Target, the cell wall assembly and cell proliferation coordinating protein from Rhodopirellula baltica (possibly one domain of it): MNSADPTILDHIRKVMPSATFDPPATPEMVVAAERLLGVRLPLWLRDIYLACNGFVGPTDVRYLYPLDGEDGAAEFTLFLRSEWTLPWIERATIFSENGLGGSLTVHWGILDGQLIEWCYGDGPEYSVADGDIFALLAREQTLWDETEANAE
Binder, the 91-residue starting design: SLKTKIRYLKRIIRQAKRAIDFIKMRIKMYKNLLARARASDDFSSEEDKEAEIEYTIQQIAELKEALAAREALLAELEEELEETEEEEAAQ

The two are predicted to dock like this:
């Protein structure tokens, strides 16, 4: 019985002030997504989804897909499992279309409880992310701010 | 299904186009920074100025490589989408 944690959204806003949030997912939606994917989401990601079922940041990058629906993390991950030869994808959840980070067209995901980065087009290799989700969001916001300020 | 594949190929193509646009913005940013560094007299030494210029040129070169790689990826994705759409239409 988890209630939404409003301080987690405040933390996201602190590191990514441009973030705009969708309404929360229900616990039922989380369980359904986990069943479809055959994996458990880590508690920190579950807590974010119970506070918002997705959010966008700079340039409308979807830093968190909604769990459900044809635009959702579960369906996108199932699509990748069916269409790509990635040995690890059966145990992973891809939840983000990170477009700004240090690697371009990078997806963020969870694999065996770890936050990972995978670049579409770089083949089957992924890397373990440096830091937690808040550190990643902070770097994305900084990268955008720097670029916007200086590309005039 | 082919319709599902088409939908997600279009999504990935949009992501690739966004990345290309962002790389172009960063190239513009570094070109602006390069011009400022060349014009600046605020460096503590000529060696510091030259290091900043060299770093900035290197960043532009790396971004141009990344841009080319992403443009090649986009071309491959667009070709795959076209082939998939032709296959779907032939059903």
């Amino acid at each position: 019985m988890n209630s939404a944690d409003p301080t987690i959204l405040d933390h996201i806003r602190k590191v990514m002030p441009s973030a705009t949030f969708d309404p929360p997912a229900t616990p039922e939606m989380v369980v359904a997504a986990e069943r479809l994917l055959g994996v458990r989401l880590p508690l920190w990601l579950r807590d974010i989804y119970l506070a918002c079922n997705g959010f966008v940041g700079p340039t409308d990058v979807r830093y968190l897909y909604p769990l459900d629906g044809e635009d959702g993390a579960a369906e996108f991950t199932l699509f990748l499992r069916s269409e790509w030869t990635l040995p690890w994808i059966e145990r992973a959840t891809i939840f983000s279309e990170n477009g700004l980070g240090g690697s371009l067209t990078v997806h963020w995901g969870i694999l065996d409880g770890q936050l990972i980065e995978w670049c579409y087009g770089d083949g089957p290799e992924y890397s373990v992310a440096d830091g937690d989700i808040f550190a990643l969001l902070a770097r994305e916001q900084t990268l955008w701010d720097e670029t916007e300020a200086n590309a005039e | 299904s082919l319709k599902t594949k088409i939908r997600y190929l279009k999504r990935i193509i949009r992501q690739a186009k966004r990345a290309i646009d962002f790389i172009k913005m960063r190239i513009k940013m570094y070109k602006n920074l390069l011009a400022r560094a060349r014009a600046s007299d605020d460096f503590s030494s000529e060696e510091d100025k030259e290091a900043e210029i060299e770093y900035t040129i290197q960043q532009i070169a790396e971004l141009k490589e990344a841009l080319a790689a992403r443009e090649a990826l986009l071309a491959e994705l667009e070709e795959e989408l076209e082939e998939t759409e032709e296959e779907e239409a032939a059903q």

The site on the target mixed two kinds of surface. Apolar and aromatic residues (F76, F79, L100, L143, W144, Y120) offered greasy contact, while acidic ones (E70, D71, E83, E97, E148, E152) gave it a negative character. The binder met it mostly with its first helix, from K5 to R36. K5, R7 and R18 paired with acids, F22 sat among L100, L143 and W144, and N32 reached the target's backbone near N150. The second helix added a few contacts at the edge, around R70.

Structures and binding effects alike were computed, judged from a model's view of the interface; nothing was measured. Each trial edited the best design so far.

## Trial 1: M29→A

Variant M29→A had higher predicted affinity for the target than the best design so far, and it was carried forward. M29, on helix 1, had lain against the target's E146, N150 and A151. A29 touched T147, N150 and A151 instead, while the binder's R26 gave up its salt bridge with E146 and its H-bond to T147. Perhaps the smaller side chain simply fitted better against this stretch of the target's helix.

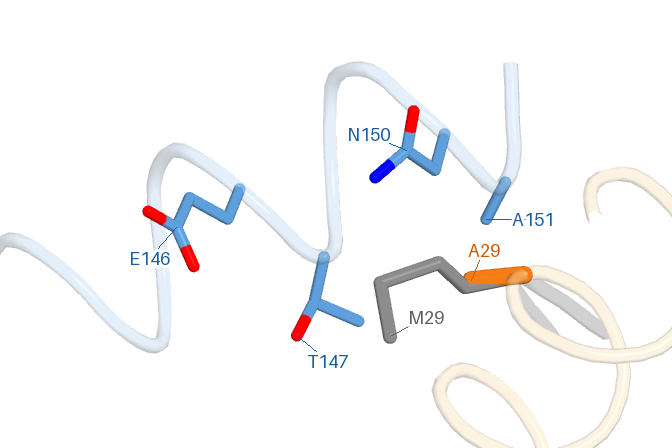
Close-up of M29→A, with the old side chain in gray, the new one in orange and the target's E146, T147, N150 and A151 in blue. Dashes in these pictures mark polar contacts in a single prediction; the discussion ignores those that don't recur across predictions.

## Trial 2: Y8→F, Y30→F, E80→A

Binding was evaluated for the three edits together, which helped it, by prediction, and the triple variant became the best design so far. Y8 had packed on the target's E75, F76 and F79 and made an H-bond to the backbone of E70. F8 kept the packing and lost the H-bond. Positions 30 and 80 had no steady contact with the target before or after. The ring at position 8 may matter more than its hydroxyl, but the edits were not separated.

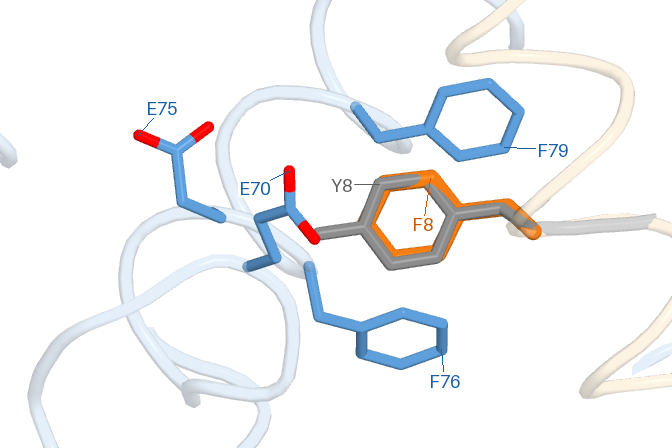
Close-up of Y8→F beside the target's E70, E75, F76 and F79.

## Trial 3: T4→K, R26→L, R70→Y

In comparison to the best design so far, the binder carrying these edits showed a large predicted loss of affinity, and it was dropped. R26 had packed on the target's L143 and T147. On helix 2, R70 had packed on L104 and T105 and bonded to the backbone of S103. T4 had only grazed F79. The model found no reliable placement for the variant, so there were no new contacts to read and no way to divide the blame.

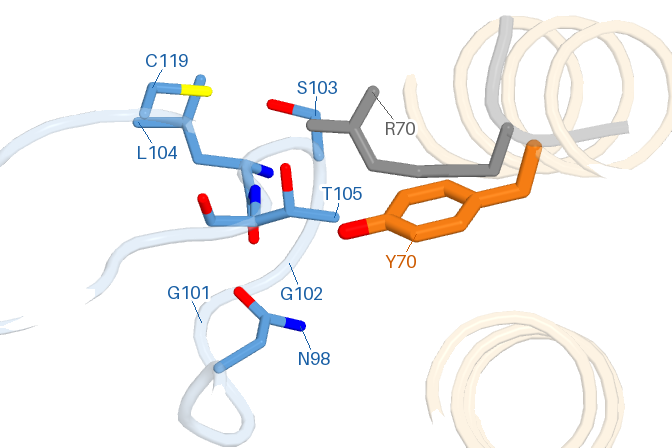
Close-up of R70→Y, laid onto the earlier design's pose, near the target's N98, G101, G102, S103, L104, T105 and C119.

## Trial 4: R11→A

R11→A, set against the best design so far, underperformed it by a wide predicted margin and was not kept. R11, midway along the contacting part of helix 1, had formed a salt bridge with the target's D71, H-bonds to Y65 and to the backbone of E70, and packing on Y65 and D71. A11 had no steady contact. The likely reason is the loss of a positive charge facing an acidic patch.

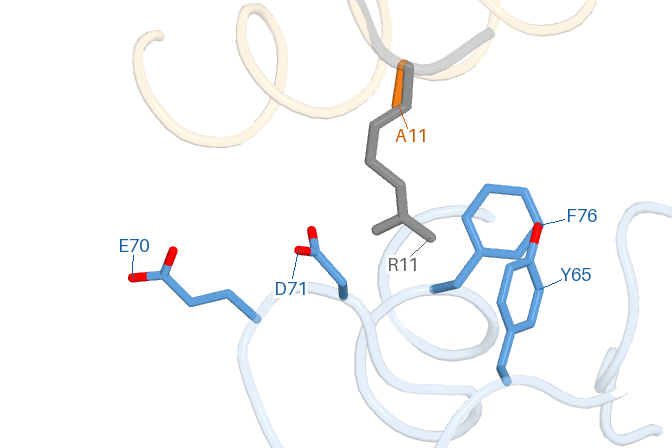
Close-up of R11→A by the target's Y65, E70, D71 and F76.

## Trial 5: M25→K, R26→S, A66→H

The variant with all three edits had lower predicted affinity than the best design so far, which stayed in place. K25 kept contact with the target's T147, E148 and A151 and gained a salt bridge with E148, but lost W144. S26 merely grazed T147, where R26 had also covered L143. On helix 2, A66 had rested on S103, whereas H66 only brushed G102. The new salt bridge evidently did not offset the rest, though no single edit can be blamed.

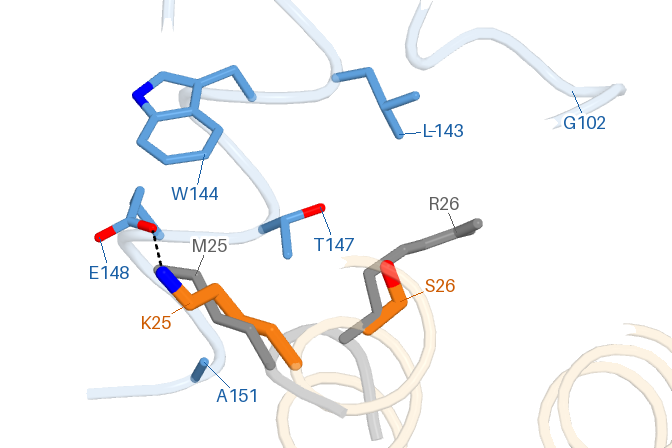
Close-up of M25→K and R26→S with the target's G102, L143, W144, T147, E148 and A151.

## Trial 6: I12→V, R18→H, A29→N

Binding was evaluated for this trio, which hurt it badly in the prediction, so the variant was set aside. I12 had packed on the target's Y120. R18 had packed on V61 and formed a salt bridge with E97. A29 had sat against T147, N150 and A151. The variant's pose could not be trusted, so what replaced those contacts is unknown, as is the edit responsible.

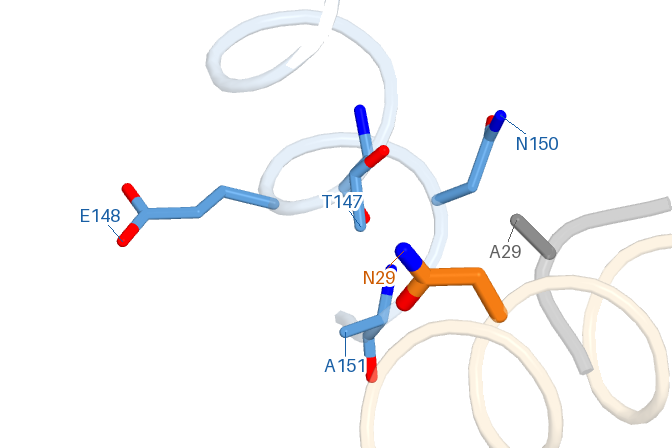
Close-up of A29→N near the target's T147, E148, N150 and A151.

## Trial 7: K5→M, F8→K, N32→Y

In comparison to the best design so far, the binder with these edits showed a large loss of predicted affinity, and the earlier design stood. K5 had packed on the target's F79 and paired with E83. F8 had packed on E75, F76 and F79. N32 had made H-bonds to the backbone of N150 and A151. One edit removed a charge near an acid and another put a charge among aromatic rings; either could plausibly hurt. With no dependable pose, the contacts could not settle it.

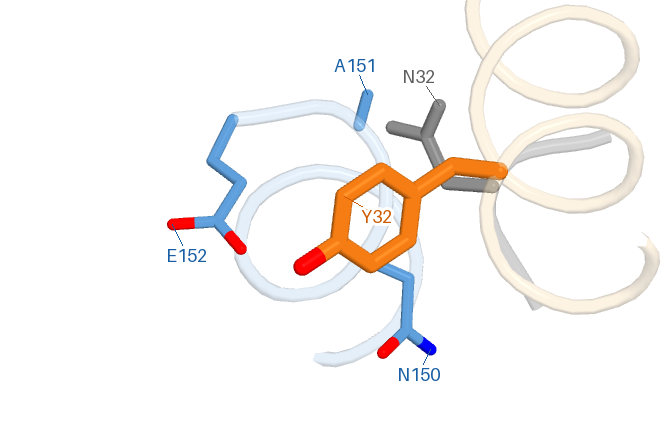
Close-up of N32→Y, laid onto the earlier design's pose, by the target's N150, A151 and E152.

## Trial 8: R14→E, R26→I, R36→K

The R14→E, R26→I, R36→K variant was predicted to fall far short of the best design so far, and it went no further. R14 had formed a salt bridge with the target's E97; E14 had no steady contact. I26 kept T147 but lost L143. Position 36 grazed N150 before and after. Placing a negative charge near E97 probably contributed, although R26 changed as well.

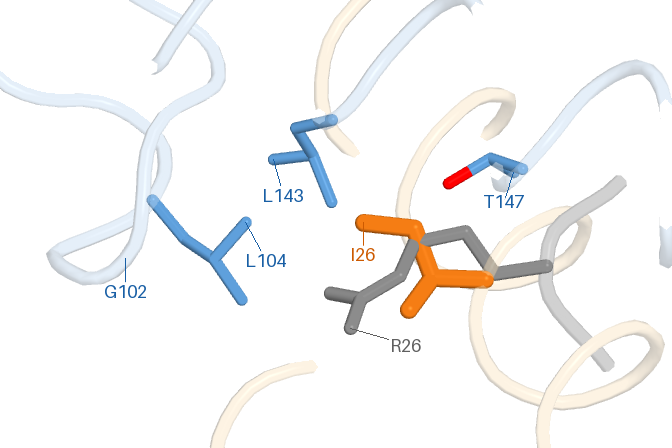
Close-up of R26→I beside the target's G102, L104, L143 and T147.

## Trial 9: N32→E

Variant N32→E had much lower predicted affinity for the target than the best design so far, which was retained. N32, late in helix 1, had made H-bonds to the backbone of the target's N150 and A151. E32 lost both and only skimmed N150, A151 and E152. A negative side chain beside the acidic E152 was probably unwelcome.

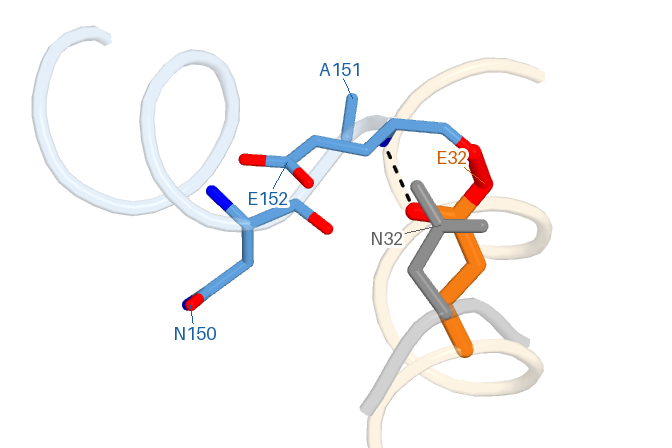
Close-up of N32→E with the target's N150, A151 and E152.

## Trial 10: K5→I, F8→L, Q15→Y

Binding was evaluated for these three edits, which were predicted to hurt it severely, and the best design so far was unchanged. K5 had packed on the target's F79 and paired with E83, and F8 had packed on E75, F76 and F79. Q15 had made H-bonds to Y65 and to the backbone of N98, and packed on E97. The model gave no convincing pose for the variant, so the three effects remain tangled.

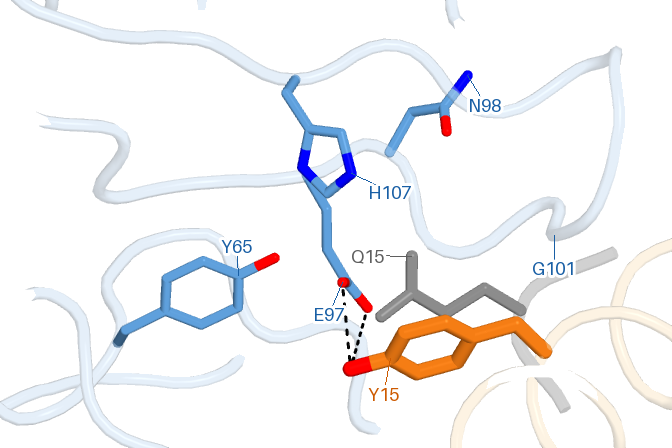
Close-up of Q15→Y near the target's Y65, E97, N98, G101 and H107.

## Trial 11: I12→L, R26→L, E88→N

In comparison to the best design so far, the binder carrying this set showed a loss of predicted affinity and was not adopted. L12 kept the target's Y120 and added F76. L26 kept T147 but lost L143. Position 88, on helix 2, had no steady contact either way. The lost contact at position 26 may explain the result, but this trial alone could not show it.

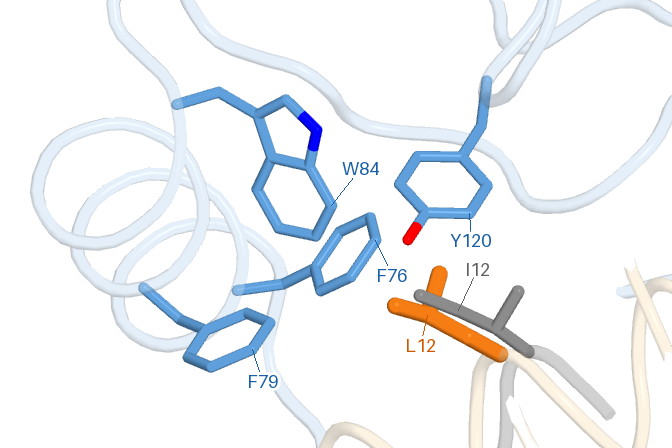
Close-up of I12→L by the target's F76, F79, W84 and Y120.

## Trial 12: I12→L

I12→L alone roughly matched the best design so far in predicted binding, and the design was left as it was. L12 again touched the target's F76 as well as Y120. Elsewhere, R7 gained a salt bridge with E70 while R14 lost its own with E97. Leucine and isoleucine are similar in size and greasiness, which fits the small effect.

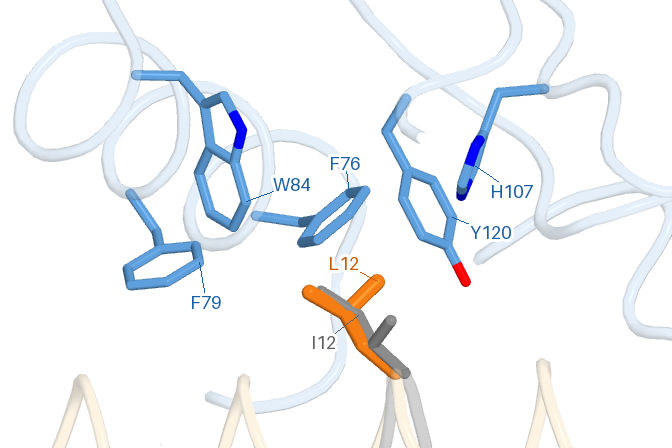
Close-up of I12→L with the target's F76, F79, W84, H107 and Y120.

## Trial 13: M25→L

Variant M25→L had predicted affinity similar to that of the best design so far, and it was not carried forward. M25 had packed on the target's W144, T147, E148 and A151; L25 kept all but E148. One apolar side chain had replaced another, which probably explains why little changed.

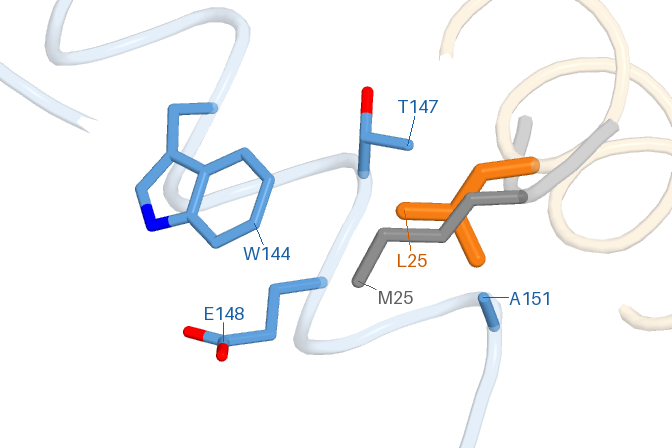
Close-up of M25→L beside the target's W144, T147, E148 and A151.

## Trial 14: R11→G, Q15→Y, A29→L

Binding was evaluated for the three edits together, which hurt it greatly by prediction, and the variant was discarded. R11 had held the target's Y65, E70 and D71, Q15 had held Y65, E97 and N98, and A29 had lain against T147, N150 and A151. No trustworthy pose came back. Losing R11 could account for much of this, given Trial 4, but Q15→Y and A29→L were not isolated.

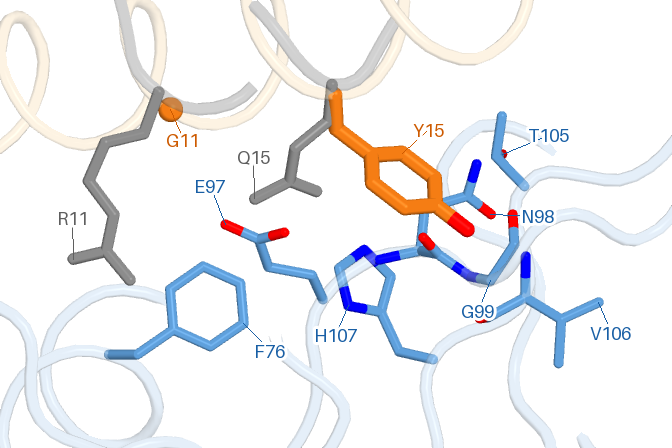
Close-up of Q15→Y and R11→G, laid onto the earlier design's pose, near the target's F76, E97, N98, G99, T105, V106 and H107.

## Trial 15: R11→F

In comparison to the best design so far, the binder carrying R11→F showed a large loss of predicted affinity, and the arginine stayed. The model could not place this variant reliably. Phenylalanine is bulky but uncharged, so it could not replace the salt bridge with the target's D71. Size alone apparently did not suffice here.

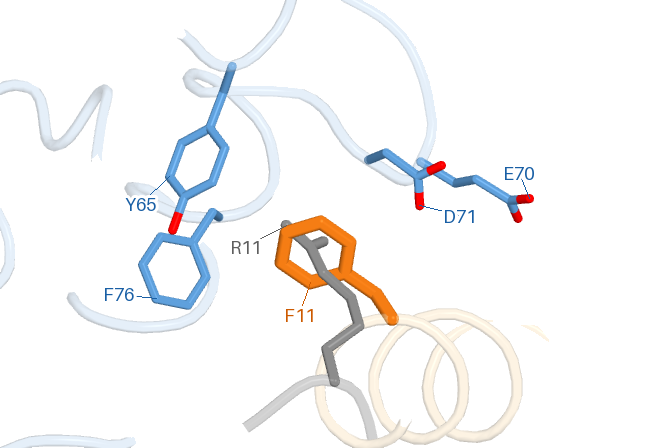
Close-up of R11→F by the target's Y65, E70, D71 and F76.

## Trial 16: F22→Y

F22→Y, a single added hydroxyl, was predicted to do far worse than the best design so far, and F22 was kept. Y22 held every contact F22 had made, with the target's L100, L143, W144 and T147, and gained an H-bond to T147. Its contacts therefore do not explain the drop. A polar group may be costly in so apolar a pocket. Some of R11's bonds also disappeared.

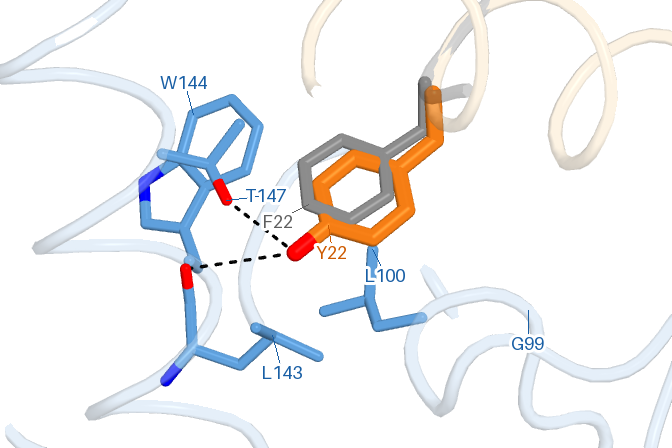
Close-up of F22→Y with the target's G99, L100, L143, W144 and T147.

## Trial 17: R26→H

Variant R26→H had lower predicted affinity than the best design so far, which again stood. H26 kept the target's T147 and gained an H-bond to S103, but lost L143. R11's salt bridge with D71 was also missing. Histidine is shorter than arginine and usually uncharged, so it was probably a poor substitute.

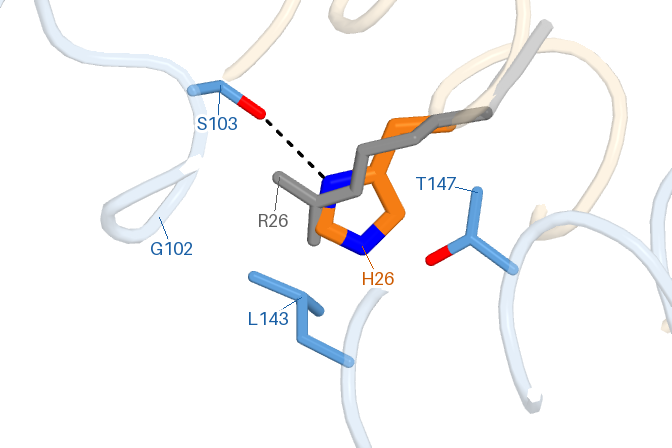
Close-up of R26→H near the target's G102, S103, L143 and T147.

## The final design

The best design overall was the one from Trial 2, carrying M29→A, Y8→F, Y30→F and E80→A. It was predicted to bind far better than the starting design, with a confidently modelled interface.

Final sequence: SLKTKIRFLKRIIRQAKRAIDFIKMRIKAFKNLLARARASDDFSSEEDKEAEIEYTIQQIAELKEALAAREALLAELEEALEETEEEEAAQ

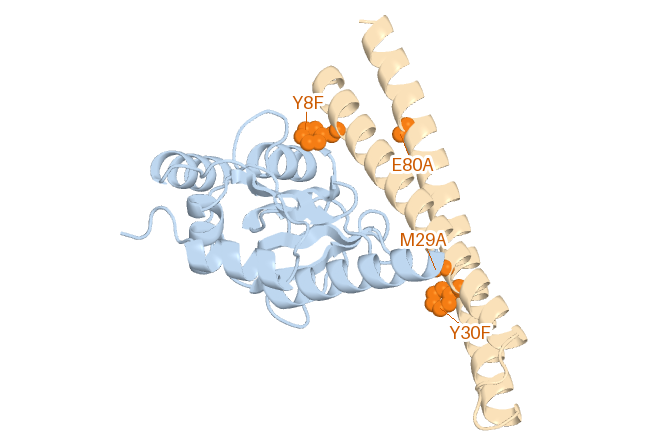
The whole final complex, with the target in pale blue, the binder in pale orange and the side chains that differ from the start as orange spheres.

## What this target wants from a binder

The predictions favor a first helix that alternates between positive charge and apolar bulk. R11 was the clearest requirement: alanine and phenylalanine each failed alone, so the acidic patch at E70 and D71 seems to call for arginine. R26 also looked worth keeping. Histidine was worse alone, and serine, leucine and isoleucine appeared only in groups that lost. R14, R18 and K5 faced acids too, but were tested only in company, so the case for their charge is weaker.

F22 should stay a purely apolar ring, since even tyrosine was costly. Positions 12 and 25 were more forgiving, each accepting leucine with little change. Position 8 seems to suit phenylalanine, though every edit there came with others. Position 29 favored alanine over methionine, while asparagine and leucine there were never tested alone.

N32 is best kept for its H-bonds to the target's backbone, and glutamate there should be avoided. More broadly, the predictions argue against adding negative charge near the target's acids, and against assuming that one new H-bond or salt bridge will repay contacts lost elsewhere.